# Mutating an antibody Fv against a Flavobacteriales DUF2007 protein

The target is a DUF2007 domain-containing protein from a Flavobacteriales bacterium.

Target sequence: MERNWDKIFVSENPNLVDLFIQLLEEKNIKSVAINKKDSSYTIFGNIELYVKNTDMEKSKEIIDIYHEQNS

Starting Fv: VH: EVHLVESGGALVKPGGSLKLSCAASGFPSYFAGMSWVRQTPDKRLEWVATIEQQASSTYYPDSVKGQFTISRDNAKNTLYLQMSSLKSEDTAMYYCSIRYYSDTVYWGQGTSVTVSS VL: DVLMTQTPLSLPVSLGDQASISCKSSQSVVDFFGNILLEWYLQKPGQSPKLLVYKASNLASGVPDRFSGSGSGTDFTLKISRVEAEDLGTYYCFQNLDDSSAFGGGTKLEIK

A model of the two together, with the target as the first chain:
């Protein structure tokens, strides 16, 4: 059953999504990235990143710390 | 703490235009999206616009598509709603909201828009 | 557009009663992984709405466990096992699909 995955992050920036995949993997958190739109000019602006429900709180910390430090 | 303060509500005549603002303080550096929601005098809630974190994806219901434009200024932590061709059915309390993650939504107190002759 | 239909429109109760509110969507409201993007809000008089339930059945922080959300497909229910005075107000269901959102018409929970 695939119901144990939650959306944790959405971005149009594939490099940022790739960075978070790496940061999550360093903390032993698996993730799945889904490119949502097949529109020719907005397709890469809607990448959704999912983690397991049990990893949500750790994943939030990683994302929040990055944004606090890099805003 | 996160505080959202809407402003710009006014009495306007039909056909007029109005720009609403929502100033955020204590605002997290990450959030999933920002929205405008209106409450009409009969207490119905209507979602009217959403803008995603990166500001390039915007969404509207058919009822206001082409009439309203959502935008934001990241440097000012401010959300806007540009409304044009206003009609009496646009009379409502307009709230801004911010979705942090799936489990957390912050709301402002609203700004009142009245469209009347 | 997804249409959300709430019943009843008004629900008079005595304190301590069980309350049940129904919400029906015109189509399925799920994401890629099958998460049900259905929320419940309470708006007390003079206040902004407050999130109670997200993803059909998860309680938001600080929401007491006398609240429960359930449902699948297009039929959803919010239950209050023992109504307290602080629970009075108007309840709205809300679907939050990727590129659209919609509220139900509201249910006013009030003392009979």
């Amino acid at each position: 059953m695939e119901r144990n995955w939650d959306k944790i992050f959405v971005s149009e920036n594939p490099n940022l999504v790739d960075l978070f995949i790496q940061l999550l993997e360093e903390k032993n958190i698996k993730s799945v990235a889904i490119n949502k739109k097949d529109s020719s000019y907005t397709i890469f602006g809607n990448i959704e990143l999912y983690v397991k429900n049990t990893d949500m709180e750790k994943s939030k910390e990683i994302i929040d710390i990055y944004h606090e430090q890099n805003s | 703490e996160v505080h959202l303060v809407e402003s710009g509500g006014a009495l306007v005549k039909p056909g007029g235009s109005l720009k609403l603002s929502c100033a955020a303080s204590g605002f997290p550096s990450y959030f999933a999206g920002m929205s405008w929601v209106r409450q009409t005098p009969d207490k119905r809630l209507e979602w009217v616009a959403t803008i995603e974190q990166q500001a390039s994806s915007t969404y509207y219901p058919d009822s206001v598509k082409g009439q309203f434009t959502i935008s934001r200024d990241n440097a000012k932590n401010t959300l806007y709603l540009q409304m044009s061709s206003l009609k009496s059915e646009d009379t409502a309390m307009y709230y801004c909201s911010i979705r942090y993650y799936s489990d957390t939504v912050y709301w402002g107190q609203g700004t009142s828009v009245t469209v009347s002759s | 557009d997804v249409l959300m239909t709430q019943t009843p429109l008004s629900l008079p109760v005595s304190l301590g009663d069980q309350a049940s509110i129904s919400c029906k969507s015109s189509q399925s409201v799920v994401d890629f992984f099958g998460n049900i993007l259905l929320e419940w809000y309470l708006q007390k008089p003079g206040q902004s709405p407050k999130l109670l339930v997200y993803k059909a059945s998860n309680l938001a922080s600080g929401v007491p466990d006398r609240f429960s959300g359930s449902g699948s497909g297009t039929d959803f229910t919010l239950k209050i096992s023992r109504v307290e005075a602080e629970d009075l107000g108007t309840y709205y269901c809300f679907q939050n699909l990727d590129d659209s959102s919609a509220f139900g018409g509201g249910t006013k929970l009030e003392i009979k």

All structures and binding effects here are computed; no binder was made or tested. H: and L: mark the heavy and light chains, target residues have no prefix, and numbering is sequential along each chain.

The site spans strands, loops and a helical face bearing K60, I63, D64 and H67. The heavy chain meets that face, strand residues I8 and F9, and loop residues E12 and N46. The light chain meets W5, D6, V32, I34, K36 and Y50. Each trial mutates the best design so far, called the parent.

## Trial 1: H:S57N + L:D31S

H:S57 hydrogen-bonds to E12 and N46, while L:D31 grazes Y50. The predicted result is a large loss of binding relative to the parent. No reliable pose emerges. Asparagine may fit poorly where the small serine donates its bonds, but either mutation could be responsible.

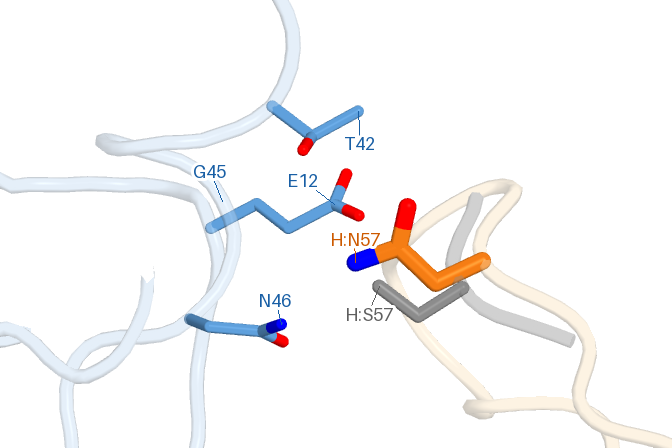
H:S57N overlaid on the parent's pose near E12 and N46, with the old side chain gray, the new one orange and target residues blue. These views use one predicted model apiece and draw its polar contacts as dashes; the text goes by what most predictions agree on, which may be fewer bonds.

## Trial 2: L:F33Y + L:D99E

L:F33 packs against W5, V32 and Y50; L:D99 has no steady contact. The mutations loosen the modelled grip. The pose shifts, L:Y33 trades W5 and V32 for I34, and H:Y30 leaves F9 and I63. A hydroxyl may be unwelcome in this hydrophobic patch.

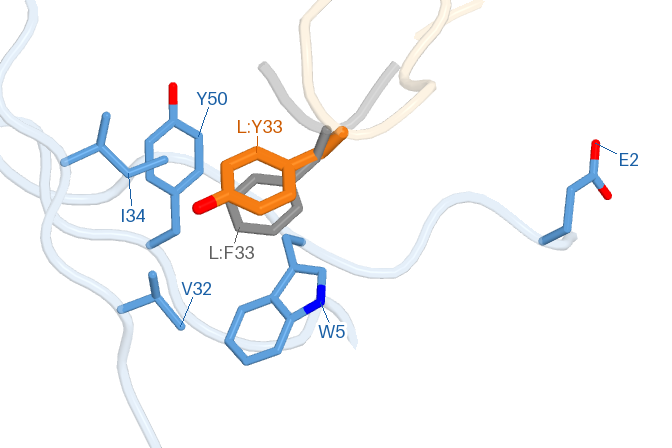
L:F33Y with W5, V32, I34 and Y50.

## Trial 3: H:S29K + H:Q54D

H:S29 rests on H67, and H:Q54 brushes S11 and E12. The variant is predicted to perform far worse than the parent. Its placement is uncertain, though repulsion between the new aspartate and E12 is a plausible cause.

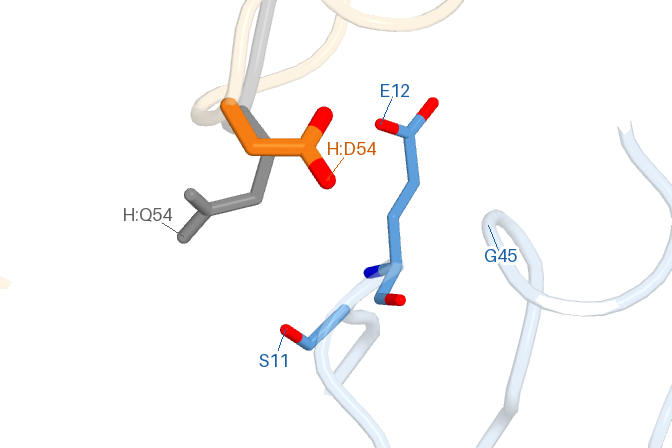
H:Q54D overlaid on the parent's pose near S11 and E12.

## Trial 4: H:A32E + L:I36N

Neither original residue touches the target steadily. Compared with the parent, the variant gains predicted affinity, and it becomes the new parent. H:E32 forms a salt bridge with K7 and packs on V10, while L:F33 adds I34. Since L:N36 makes no steady contact, the glutamate is the likelier contributor, although it is not tried alone.

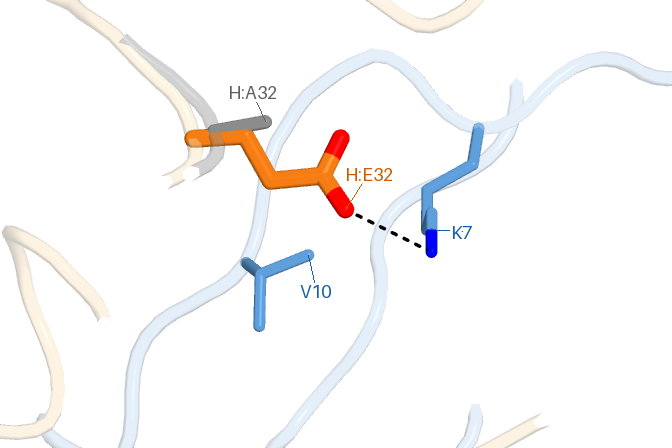
H:A32E with K7 and V10.

## Trial 5: H:A55N + L:F33M

H:A55 lies against E12, and L:F33 covers W5, V32, I34 and Y50. The variant is expected to hold on about as tightly as the parent, which is retained. Methionine, also nonpolar, keeps the phenylalanine's contacts. H:N55 adds a hydrogen bond to N46, perhaps offset as H:Y59 loses its own and the H:E32–K7 bridge lapses.

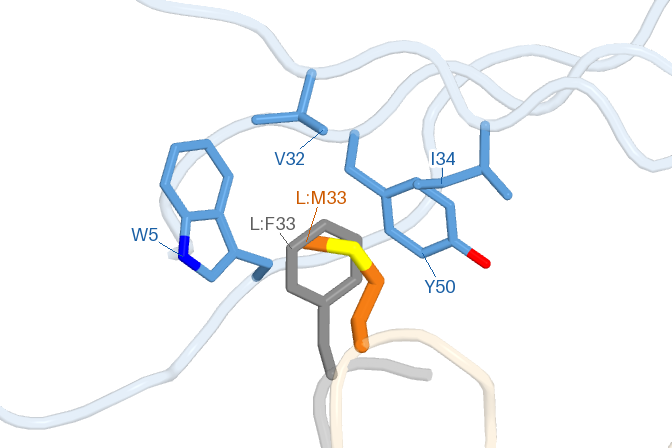
L:F33M with W5, V32, I34 and Y50.

## Trial 6: H:Y101D + L:D98Q

H:Y101 packs on I8, K60 and D64 and hydrogen-bonds to D64 and the K60 backbone. L:D98 pairs with K36. Computed binding falls far below the parent's. No dependable pose is found, but the pair removes an aromatic ring and a salt bridge while probably placing a negative charge beside D64.

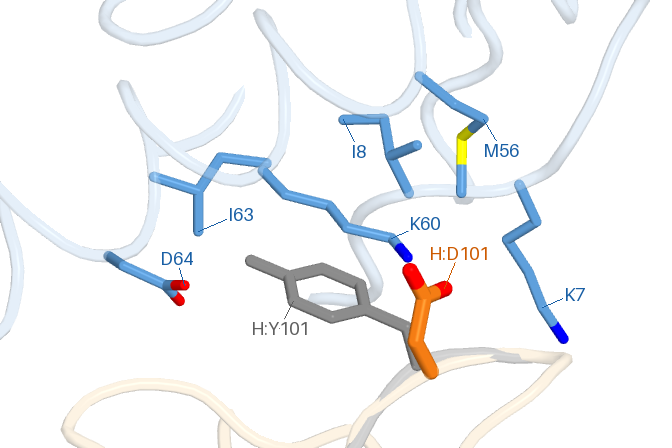
H:Y101D overlaid on the parent's pose near I8, K60 and D64.

## Trial 7: H:A55L + H:Y101F

H:A55 touches E12, and H:Y101 both packs and hydrogen-bonds at the helix. These mutations greatly weaken the predicted grip. H:L55 adds S11. H:F101 packs on I8, M56 and K60 but loses both hydrogen bonds and its packing on D64; the K7 bridge also goes. The tyrosine hydroxyl probably matters, though the leucine may share the blame.

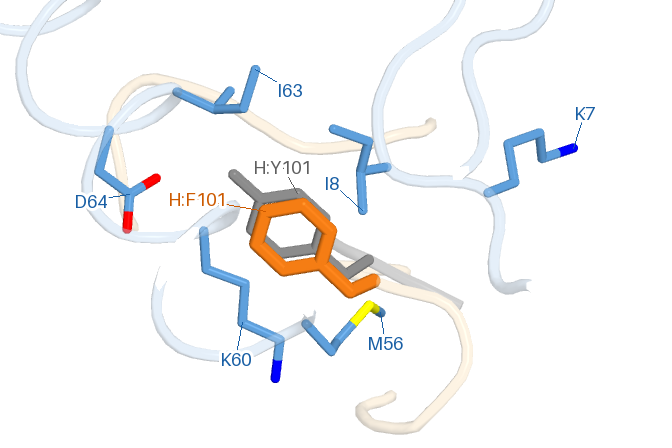
H:Y101F with I8, M56, K60 and D64.

## Trial 8: H:S29K + H:Q54D

This pair recurs on the current parent, where H:S29 touches H67 and H:Q54 packs on F9 and S11 and hydrogen-bonds to H67. In the model, the variant performs far worse. The pose shifts: H:K29 reaches H67, E68 and S71, but H:D54 only skims S11, E12 and L16. Aspartate seems too short, and too acidic near E12, to replace glutamine.

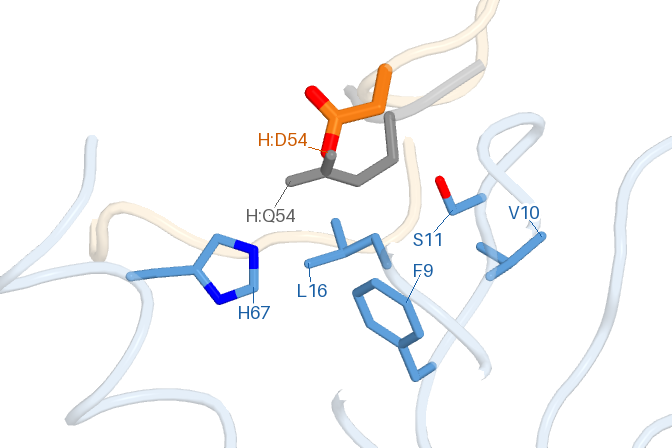
H:Q54D with F9, S11, L16 and H67.

## Trial 9: H:Y101R + L:D99Y

H:Y101 sits among I8, K60 and D64, while L:D99 barely reaches K37. The variant shows a large loss of predicted affinity. Without a trustworthy pose the cause is unclear. Arginine could pair with D64, but it would lack the ring and lie near the positive K60.

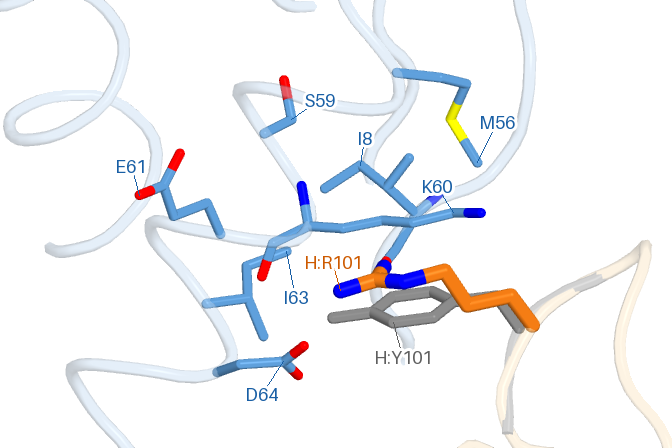
H:Y101R overlaid on the parent's pose near I8, K60 and D64.

## Trial 10: H:Y30N + L:D98I

H:Y30 spans F9, I63 and H67, and L:D98 forms a salt bridge with K36. The variant is expected to hold on far more loosely than the parent. H:N30 no longer reaches F9, and L:I98 touches K36 without pairing its charge. The H:Q54–H67 bond and H:Y101's packing on D64 also disappear, so the damage may spread beyond the mutated sites.

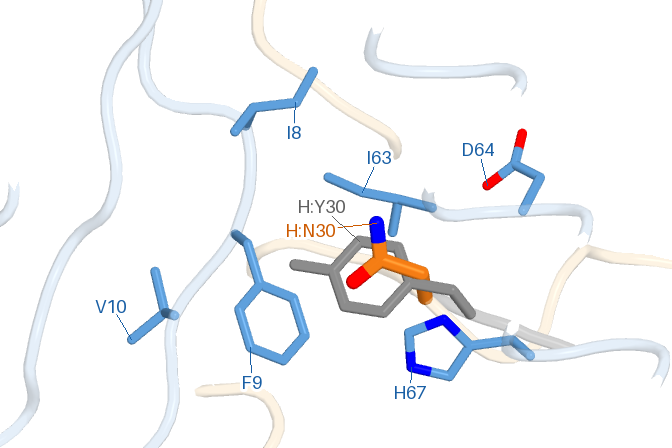
H:Y30N with F9, I63 and H67.

## Trial 11: H:Y30L + H:S56Y

H:Y30 packs on F9, I63 and H67; H:S56 grazes E12. The computed result is a large loss of binding. H:L30 misses I63, and H:Y56 still only grazes E12. Hydrogen bonds from H:Q54 to H67 and from H:Y101 to the K60 backbone vanish. Together with trial 10, this suggests that the ring at H:30 supports neighboring contacts.

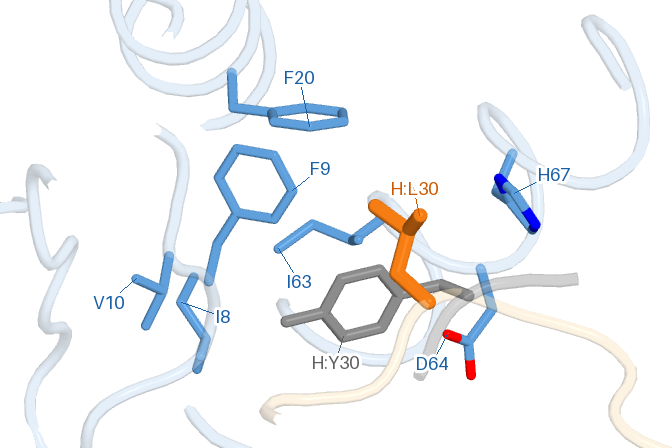
H:Y30L with F9, I63 and H67.

## Trial 12: H:E52Y + H:Q53M

H:E52 hydrogen-bonds to N46, while H:Q53 has no steady partner. The mutations tighten the modelled grip, and this variant becomes the parent. H:Y52 packs on V10, H:M53 brushes H67, and H:S57 gains backbone and side-chain hydrogen bonds to E12. Covering V10 and removing a charge near this acidic loop may both help, though the mutations' shares are unknown.

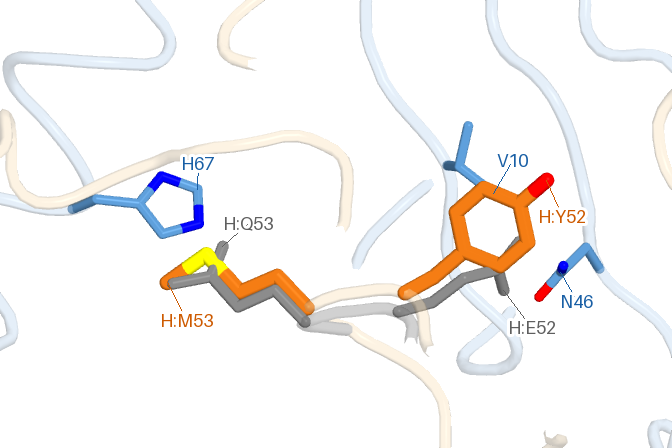
H:E52Y and H:Q53M with V10, N46 and H67.

## Trial 13: L:F32Y + L:G34I

L:F32 packs on I34, and L:G34 makes no steady contact. The variant's predicted performance is on par with the parent, which stays. L:Y32 keeps I34, and L:I34 reaches R3 as L:K55 loses its packing on D6. These changes appear minor or mutually offsetting.

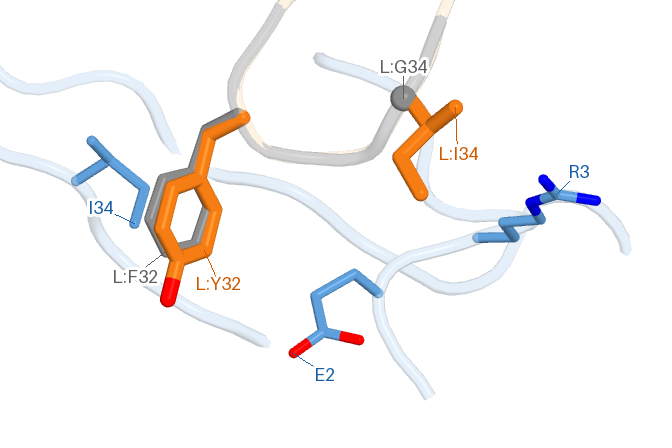
L:F32Y and L:G34I with R3 and I34.

## Trial 14: H:S29D + H:Y101I

H:S29 touches H67 and E68, while H:Y101 engages I8, K60 and D64. Computed affinity drops far below the parent's. H:D29 trades E68 for S71, H:I101 retains only packing on K60, and H:Q54 loses a backbone bond to S11. Isoleucine lacks tyrosine's reach and hydroxyl, and aspartate may be repelled by E68.

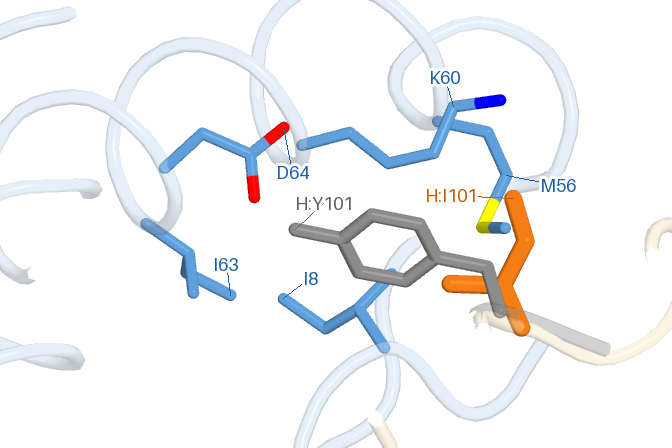
H:Y101I with I8, K60 and D64.

## Trial 15: H:S29K + H:Q54Y

H:S29 touches H67 and E68. H:Q54 packs on F9 and S11 and hydrogen-bonds to H67 and, through its backbone, to S11 and E12. The variant is expected to hold on more tightly than the parent and replaces it. H:K29 adds S71. H:Y54 loses the S11 bond but keeps the others and adds packing on L16 and H67, while H:Y101 gains I63. The ring probably fills this space better. Because H:S29K is shared with trials 3 and 8, their losses more likely stem from H:Q54D.

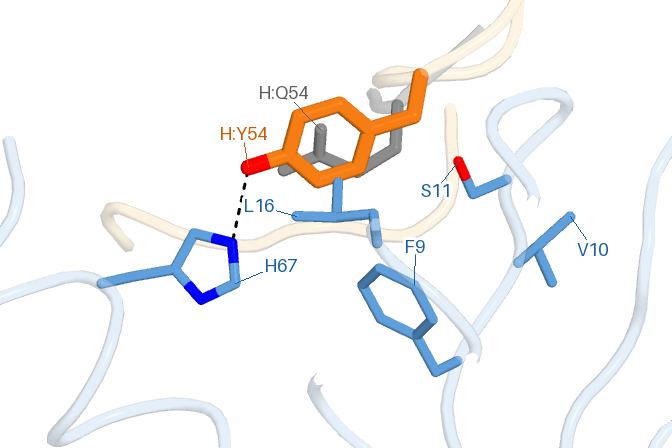
H:Q54Y with F9, S11, L16 and H67.

## The final design

The best design, from trial 15, carries H:S29K + H:A32E + H:E52Y + H:Q53M + H:Q54Y + L:I36N. It is predicted to bind far better than the starting Fv, with a confidently modelled interface.

Final Fv: VH: EVHLVESGGALVKPGGSLKLSCAASGFPKYFEGMSWVRQTPDKRLEWVATIYMYASSTYYPDSVKGQFTISRDNAKNTLYLQMSSLKSEDTAMYYCSIRYYSDTVYWGQGTSVTVSS VL: DVLMTQTPLSLPVSLGDQASISCKSSQSVVDFFGNNLLEWYLQKPGQSPKLLVYKASNLASGVPDRFSGSGSGTDFTLKISRVEAEDLGTYYCFQNLDDSSAFGGGTKLEIK

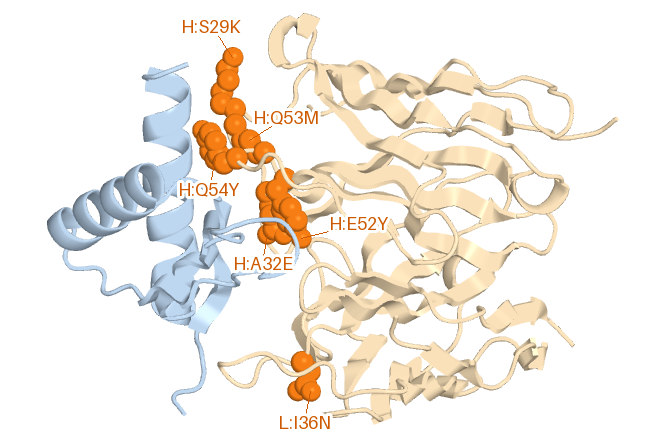
The final complex, with the target pale blue, the binder pale orange and side chains that differ from the start as orange spheres.

## What this target wants

The predictions favor tyrosines that combine packing with hydrogen bonding: H:Y101 at I8, K60 and D64, H:Y30 across F9, I63 and H67, and H:Y54 at F9, L16 and H67. Every variant replacing H:Y101 or H:Y30 fares far worse, although each carries a second mutation.

Around this core, they favor an aromatic at H:52 over V10, serine at H:57 bonding to E12, and acids at H:32 and L:98 facing K7 and K36. L:33 suits a nonpolar side chain, phenylalanine or methionine, while L:32 and L:34 appear tolerant. The changes to avoid are losing the core tyrosines, placing an acid at H:54 beside E12, and probably adding a hydroxyl at L:33.